# Recognition of a Rieske domain-containing protein by an antibody Fv

The starting design was an antibody Fv that sat across several loops of its target, a Rieske domain-containing protein from Erythrobacteraceae.

Target sequence: MALELIAQAEEVPLNDTVVVEHGGEQVLLARTAFGVFAVENRCSHAYQELHGGKVKKVMIFCPLHGAGFDLRNGCPKGKLTDKPIKAWHCEETEEGIAVDLSIRLDPPED

Starting design: VH: EVQLVESGGGLVQPGGSLRLSCAASGFSISYNAMSWVRQAPGKGLEWVSLIAGEGYTDYADSVKGRFIISRDNSKNTLYLQMNSLRAEDTAVYYCARSRNSMPLYVWGQGTTVTVSS VL: DIQLTQSPSFLSASVGDRVTITCRASQGDVDLMAWYQQKPGKAPKLLIYGTKFLYSGVPSRFSGSGSGTEFKLTISSLQPEDFATYYCQQSDLDPKLTFGQGTRLEIK

Structure prediction before any mutation:
Amino acid sequence: MALELIAQAEEVPLNDTVVVEHGGEQVLLARTAFGVFAVENRCSHAYQELHGGKVKKVMIFCPLHGAGFDLRNGCPKGKLTDKPIKAWHCEETEEGIAVDLSIRLDPPED
Amino acid sequence: EVQLVESGGGLVQPGGSLRLSCAASGFSISYNAMSWVRQAPGKGLEWVSLIAGEGYTDYADSVKGRFIISRDNSKNTLYLQMNSLRAEDTAVYYCARSRNSMPLYVWGQGTTVTVSS
Amino acid sequence: DIQLTQSPSFLSASVGDRVTITCRASQGDVDLMAWYQQKPGKAPKLLIYGTKFLYSGVPSRFSGSGSGTEFKLTISSLQPEDFATYYCQQSDLDPKLTFGQGTRLEIK
């Protein structure tokens, strides 16, 4: 797959998230001071939706128990889970926010 | 074409001040992180400072309190104000840009700062 | 802060050799290793980001691997233009950047 435009810049305000159905995935788009990121909308701790979770710097925190994930590669932080969430290549251009679901940034399974 | 050009380097005495500039073209410096990275003669790379959105800044411990990173979005230019300079600050100073999960993917050519009596 | 230790610090090799440079991180909770090539008198160039992804225009003989605390840059068949100094780099959650001390690769 190639980069596909899935949202406009104004749909993802700073320090906020939006979820877009794309390619059979619930893609969570998050914007922080460090850019826009694309991860799956599912916490690996309790399998709760991540949408509405706090975003800050390069992290998102699950709204249920606060499990933290690095937005850059989906890797968990802290002790609530050791399982990454999916993370995808994401770009923002003057045309909007584009994601390539074929480029996984999360670590492979063992 | 994406490009970064540093300027403002030179010879300065210990305790002096110097302001470096990094002019960007082909992209806006208003978003994503911009960094300063330095390299002392014959030595490795050392991250110095970054600036990101919302005016977020951070510094290496070795320069904290002496160096101030800033940017002027209307001029698309990054700055490093260096105060209380020491001999160990002697280096080539590079500016570099990161985006999303891709760190420091564009670098300038560097500007040389020499701190000597 | 993350500390990165590269090994070896110096490597002598011949054109055509397979070369591996190792980078060890003091903490294993950030799997976002980047690798840079620097030739004398030049700015560094990004080779690998996200541990394994080639930056645009980088030859396919370069590859990255690793996880946790141990990461590797591999050149499958060394070419004359590959003699340079190589740096690994990682960022923490703040996100501060840290470089390894460098590995100088010279012709044998």

Residues are numbered sequentially along each chain, not by an antibody convention. Heavy-chain Leu50, Ala52 and Tyr56 joined light-chain Pro95 around target Phe34. Heavy-chain Ser101 and light-chain Leu32, Ser91 and Asp92 gathered around target Arg72, while light-chain Asp29 and Asp94 formed salt bridges with target Lys77 and Lys57, respectively.

All structures and outcomes here were computed, not measured, and real binding may differ. Each trial was built on and compared with the working design, the best up to that point.

## The loops around target Ala33, Phe34 and Arg72

In trial 1, the binder bearing heavy-chain Glu54Asn and light-chain Leu93Lys was predicted to engage the target far less tightly than the starting design did. Glu54 had rested against target Leu14, and Leu93 against target Met59, Asp70 and Lys77. The variant could not be placed reliably, so its contacts were unknown. Putting a positive charge beside target Lys77 may have been unfavorable, but the two effects could not be separated. Neither mutation was kept.

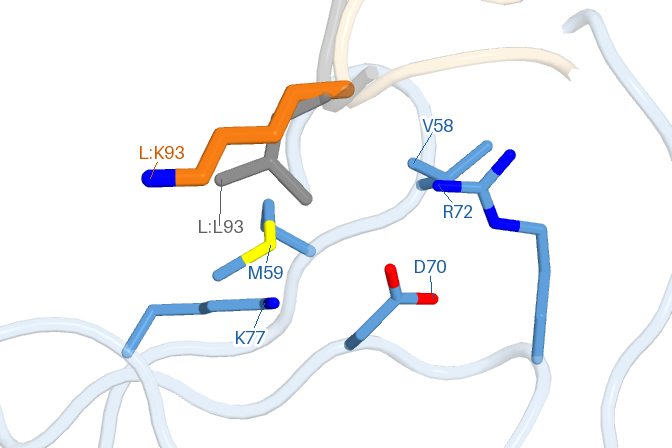
Light-chain Leu93Lys is shown near target Met59, Asp70 and Lys77, with the old side chain gray, the new one orange and target residues blue. The close-ups each come from a single predicted structure, whose polar contacts are dashed; some don't hold up in repeat predictions, and the text doesn't count them.

Trial 2, combining heavy-chain Leu50Arg and Gly53Ile with light-chain Leu32Glu, amounted to a large loss for predicted binding. Leu50 had touched target Phe34, Gly53 had shared a backbone hydrogen bond with target Ala33, and Leu32 had lain against target Arg72 and Asn73. No dependable pose emerged, and the set was discarded. Two packing leucines had become charged residues, which are costly to withdraw from water, although the added bulk at heavy-chain 53 could also have been responsible.

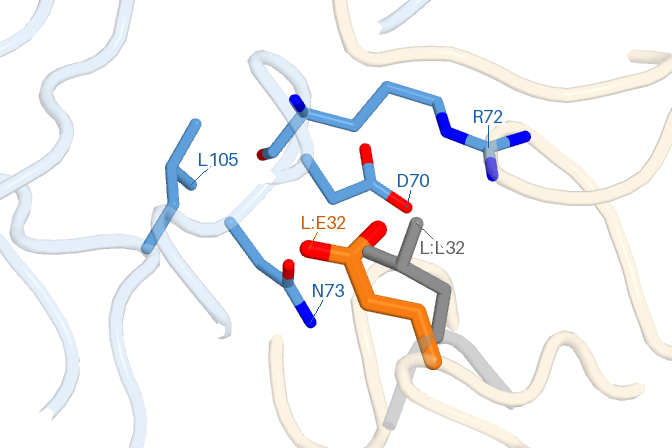
Light-chain Leu32Glu is laid onto the earlier design's pose, near target Asp70, Arg72, Asn73 and Leu105.

Trial 3 introduced heavy-chain Ser28Thr and Asn100Pro. The predicted outcome for binding was an improvement. Ser28 had lacked a steady partner, whereas Thr28 hydrogen-bonded to target Glu94. Pro100 gave up the asparagine's hydrogen bond to the backbone of target Val36 and settled against target Gly35 and Phe37, while heavy-chain Ala52 gained contact with target Ala33. Proline may have stiffened its loop while offering a nonpolar face to the aromatic ring, but neither mutation could be credited alone. Both entered the working design.

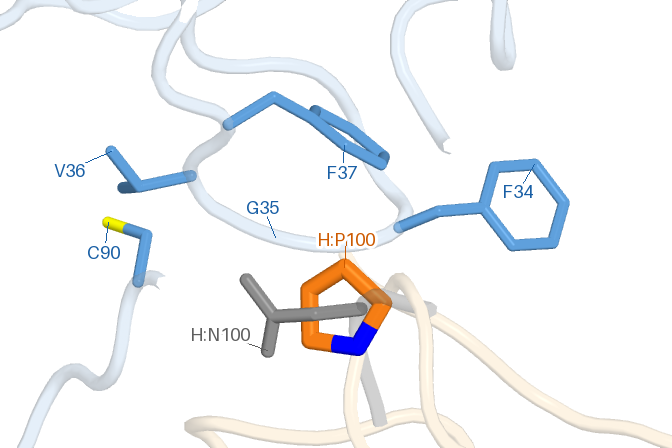
Heavy-chain Asn100Pro is shown with target Phe34, Gly35, Val36 and Phe37.

In trial 4, the binder bearing heavy-chain Gly53Tyr and light-chain Val30Pro and Leu32Gly was expected to hold the target far less tightly than the working design did. Gly53 had bonded to target Ala33, Val30 had only grazed target Arg72, and Leu32 had met both that arginine and target Asn73. The variant's placement was too uncertain to interpret. Crowding by the tyrosine, a reshaped light-chain loop and lost leucine packing were all plausible causes. The mutations were dropped.

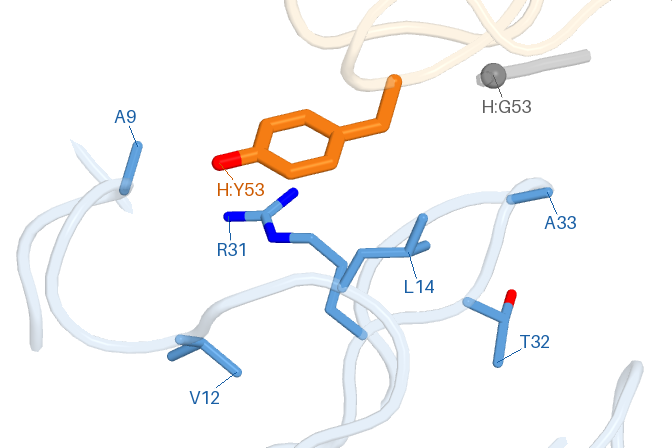
Heavy-chain Gly53Tyr is shown with target Leu14, Arg31, Thr32 and Ala33.

Light-chain Asp92Tyr, in trial 5, was a large loss for modelled binding and was not retained. The backbone of Asp92 had hydrogen-bonded to target Arg72, but tyrosine made no lasting contact, and heavy-chain Leu50 also parted from target Phe34. Since tyrosine has the same backbone groups, the bulky ring probably disturbed how the loop sat. Removing a negative charge near the arginine may have contributed.

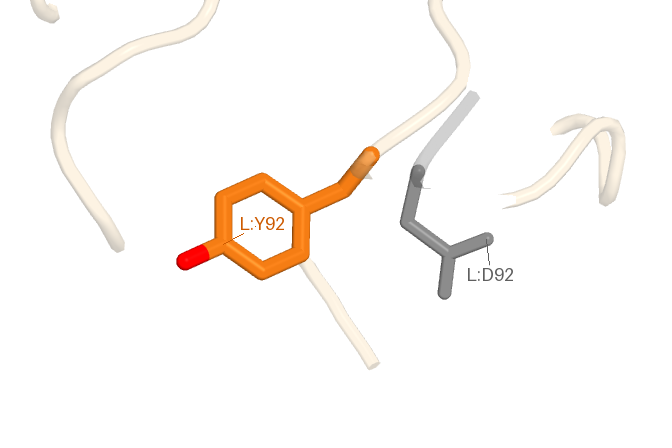
Light-chain Asp92Tyr is shown with no target residue near enough to be drawn.

## The edge at target Asp106 and Pro108

Trial 6 made one change, light-chain Lys52Arg, and predicted binding improved. The lysine had merely brushed target Asp106 and Pro108. Arginine hydrogen-bonded to the backbone of the former and lay against the latter, suggesting that its longer reach and flat guanidinium group suited this edge, since the charge was unchanged. Arg52 was carried forward.

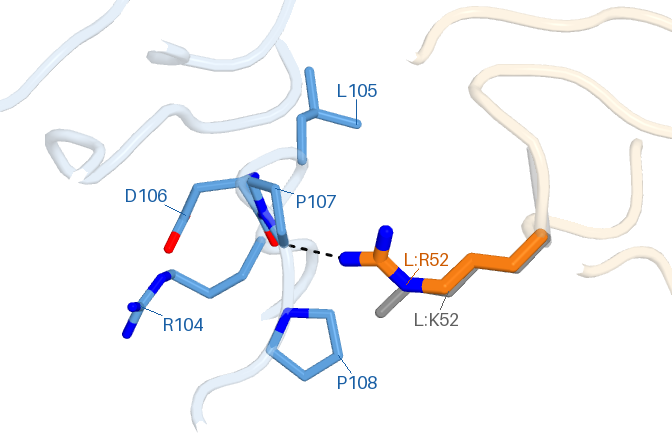
Light-chain Lys52Arg is shown beside the target segment from Arg104 to Pro108.

## The heavy-chain loops and the neighbors of target Arg72

In trial 7, the binder with heavy-chain Gly53Ile and Glu54Asp and light-chain Ser91Ala was predicted to engage far less tightly than the working design. Ile53 preserved the backbone bond to target Ala33 and added packing there. The shorter Asp54 touched that alanine instead of target Leu14, and Ala91 only skimmed target Arg72, to which the serine had hydrogen-bonded. These contacts alone did not identify the costly change, and the combination was set aside.

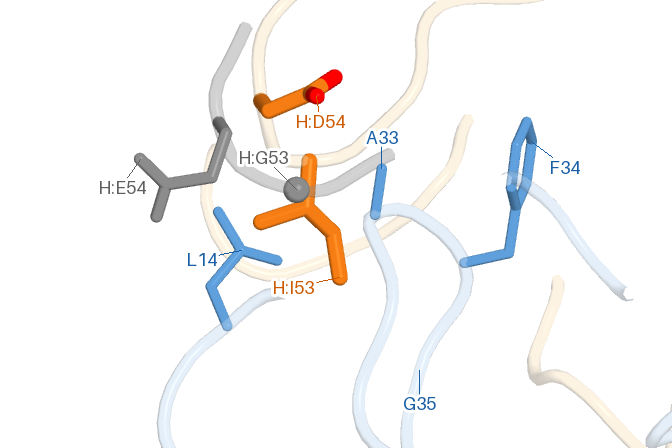
Heavy-chain Gly53Ile and Glu54Asp are shown with target Leu14, Ala33, Phe34 and Gly35.

Trial 8, heavy-chain Tyr31Lys with Ala52Val, represented a large loss for computed binding. Tyr31 had lain along target Glu92 and Glu94, but lysine found no steady contact despite its complementary charge. Val52 touched target Ala33 and Phe34 as alanine had, yet heavy-chain Leu50, Arg99 and Pro100 lost their packing against target Phe34, Glu91 and Gly35, respectively. The missing ring or the branched valine may have shifted the heavy chain. Neither mutation was kept.

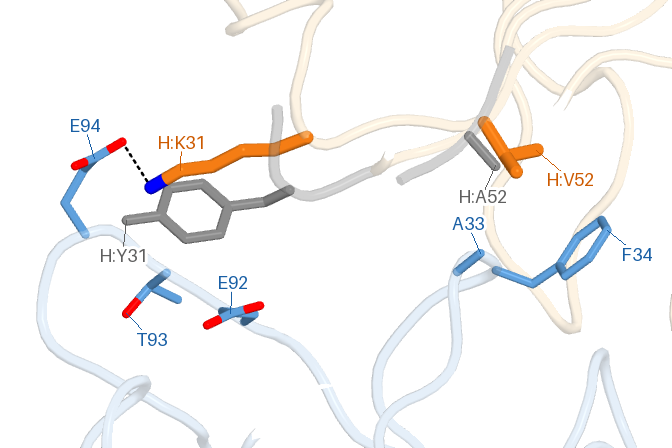
Heavy-chain Ala52Val and Tyr31Lys are shown with target Ala33, Phe34, Glu92 and Glu94.

Trial 9 introduced heavy-chain Ser101Gly. The predicted outcome was a steep decline in binding. Serine had hydrogen-bonded to the backbone of target Arg72; glycine held no stable contact, and the backbone bond from light-chain Asp31 to target Asn73 also vanished. Removing the side chain probably loosened the loop as well as costing a bond, so the serine stayed.

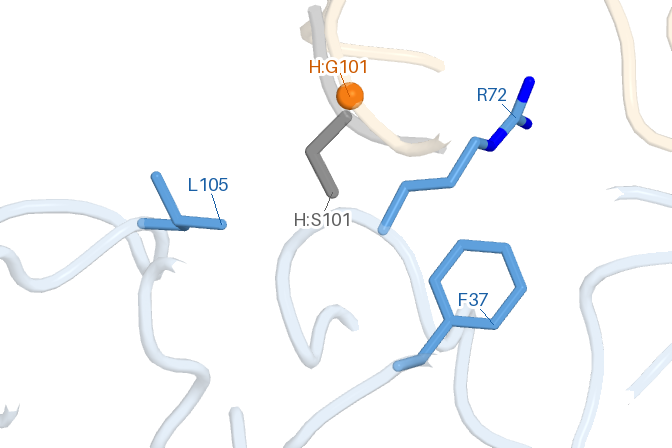
Heavy-chain Ser101Gly is shown with target Phe37, Arg72 and Leu105.

In trial 10, the binder bearing light-chain Ser91Ala alone was predicted to engage the target more tightly than the working design did, and replaced it. Where serine had hydrogen-bonded to target Arg72, alanine did so through its backbone. The hydroxyl thus appeared dispensable, although the contacts did not fully explain the gain. This implicated the heavy-chain mutations, alone or in combination with Ala91, in the loss in trial 7.

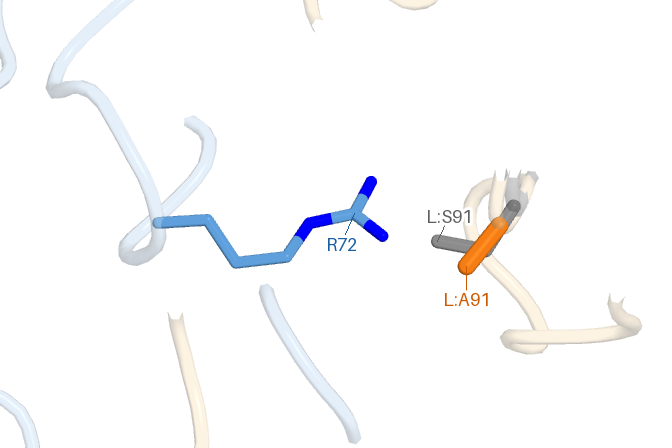
Light-chain Ser91Ala is shown with target Arg72.

Heavy-chain Gly53Phe, Glu54Tyr and Ser101Thr, in trial 11, added up to a large loss for predicted binding and were discarded. Phe53 kept its backbone bond and covered target Ala33, Phe34 and Gly35, while Tyr54 reached target Arg31 as well as Leu14. Thr101 exchanged the serine's hydrogen bond for packing against target Arg72 and Leu105. Light-chain Asp94 gained packing against target Lys57, but heavy-chain Leu50, Tyr56 and Pro100 all lost contacts. The larger side chains may have made room by displacing their neighbors.

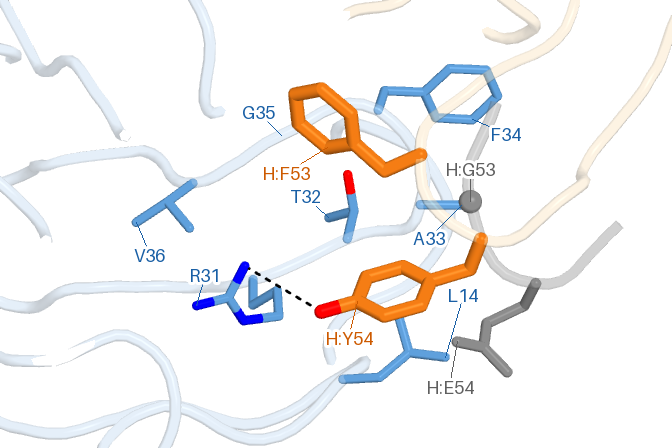
Heavy-chain Gly53Phe and Glu54Tyr are shown with target Leu14, Arg31, Ala33, Phe34 and Gly35.

## The acidic stretch and the surroundings of target Phe34

Trial 12 brought in heavy-chain Thr28Leu and Leu50Pro with light-chain Phe53Leu. The modelled outcome for binding was an improvement, and all three were kept. Leu28 rested against target Glu94 in place of the threonine's hydrogen bond, Pro50 lost contact with target Phe34, and Leu53 retained target Leu105 but not Ile103. Heavy-chain Pro100 left target Gly35 and met target Phe34 and Arg72, and heavy-chain Ser101 also packed against that arginine. Meanwhile, heavy-chain Tyr56 parted from target Lys57, and light-chain Ala91 lost its backbone bond. Closer seating of the Pro100 loop may have outweighed these losses, but no single mutation could be credited.

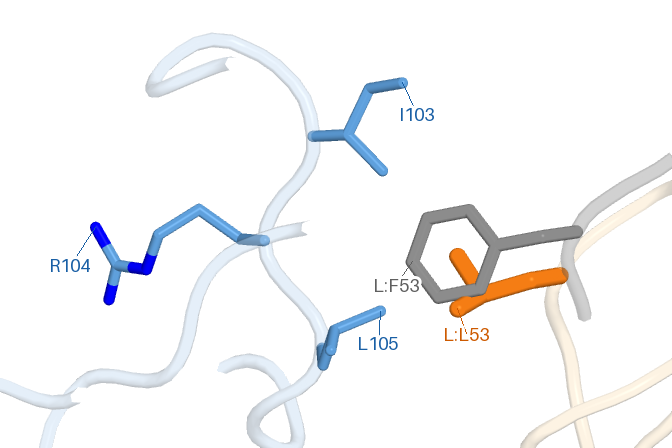
Light-chain Phe53Leu is shown with target Ile103, Arg104 and Leu105.

In trial 13, the binder bearing heavy-chain Leu28Ile was expected to engage about as tightly as the working design. Both isomers leaned on target Glu94, suggesting that this contact was insensitive to where the side chain branched. Leucine remained.

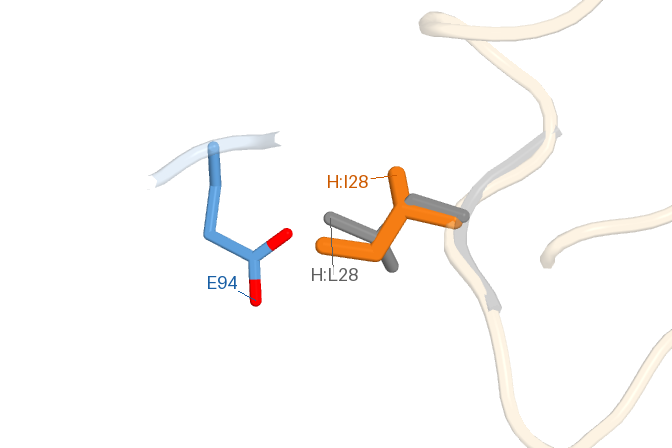
Heavy-chain Leu28Ile is shown with target Glu94.

Trial 14, heavy-chain Leu28Asp with light-chain Asp94Ser and Pro95Tyr, was essentially neutral for predicted binding and was not adopted. Asp28 replaced the leucine's packing with a like charge near target Glu94. Ser94 turned the salt bridge with target Lys57 into a hydrogen bond, and Tyr95 kept target Phe34 but lost target Val58. Heavy-chain Pro100 traded target Arg72 for Gly35, while light-chain Ala91 recovered its bond to the arginine. The effects were presumably small or offsetting.

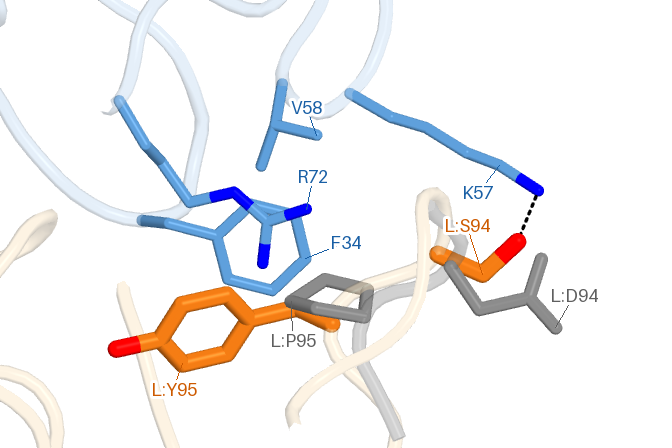
Light-chain Pro95Tyr and Asp94Ser are shown with target Phe34, Lys57, Val58 and Arg72.

Trial 15 introduced heavy-chain Arg99Ser and light-chain Pro95Ala. The computed outcome was no appreciable change in binding, and the working design stood. Ser99 gave up the arginine's packing and salt bridge with target Glu91, and Ala95 touched target Phe34 but no longer Val58. Heavy-chain Pro100 exchanged target Phe34 and Arg72 for Gly35, and heavy-chain Ser101 lost its hydrogen bond. In return, light-chain Ala91 bonded to target Arg72 and light-chain Asp94 packed against target Lys57. The contacts did not clearly explain why so much loss was tolerated.

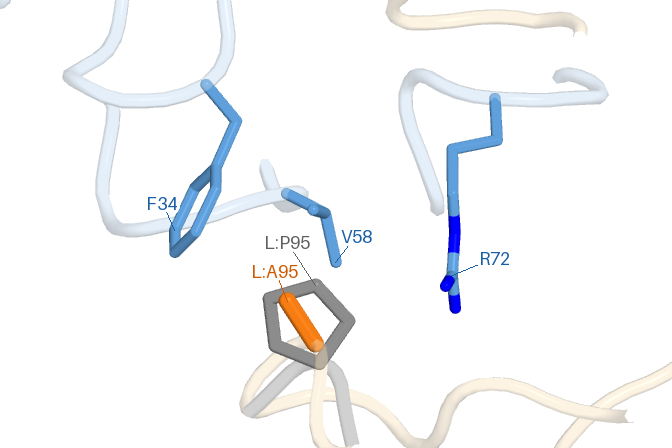
Light-chain Pro95Ala is shown with target Phe34, Val58 and Arg72.

## The interface as a whole

The best design came from trial 12. It had a confidently modelled interface and was predicted to bind far better than the start, from which it differed by heavy-chain Ser28Leu, Leu50Pro and Asn100Pro and light-chain Lys52Arg, Phe53Leu and Ser91Ala.

Final design: VH: EVQLVESGGGLVQPGGSLRLSCAASGFLISYNAMSWVRQAPGKGLEWVSPIAGEGYTDYADSVKGRFIISRDNSKNTLYLQMNSLRAEDTAVYYCARSRPSMPLYVWGQGTTVTVSS VL: DIQLTQSPSFLSASVGDRVTITCRASQGDVDLMAWYQQKPGKAPKLLIYGTRLLYSGVPSRFSGSGSGTEFKLTISSLQPEDFATYYCQQADLDPKLTFGQGTRLEIK

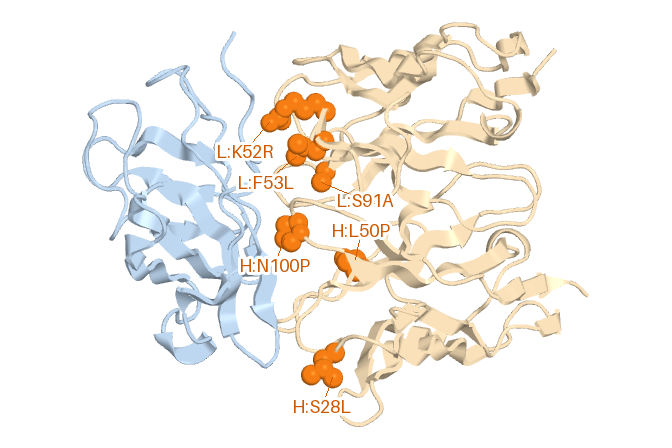
The final complex is shown with the target pale blue, the binder pale orange and the side chains that differ from the start as orange spheres.

The predictions favored a binder that surrounded target Phe34 with nonpolar surface, from heavy-chain Ala52, Tyr56 and Pro100 and light-chain Pro95, and held target Arg72 with heavy-chain Ser101 and light-chain Leu32 and Asp92. Single mutations gave the firmest preferences: serine over glycine at heavy-chain 101 and, in the light chain, aspartate over tyrosine at 92, alanine over serine at 91 and arginine over lysine at 52. The aromatic heavy-chain Tyr31 covered the target's acidic stretch, while heavy-chain 28 and 99 and light-chain 94 and 95 appeared more permissive.

The predictions disfavored every variant that enlarged heavy-chain Gly53 or replaced heavy-chain Glu54 or light-chain Leu32, as well as those putting lysine at heavy-chain 31 or light-chain 93, although none of these mutations was isolated. On balance, they favored keeping small residues beside target Ala33 and preserving the fit around target Arg72 over adding bulk for extra contact.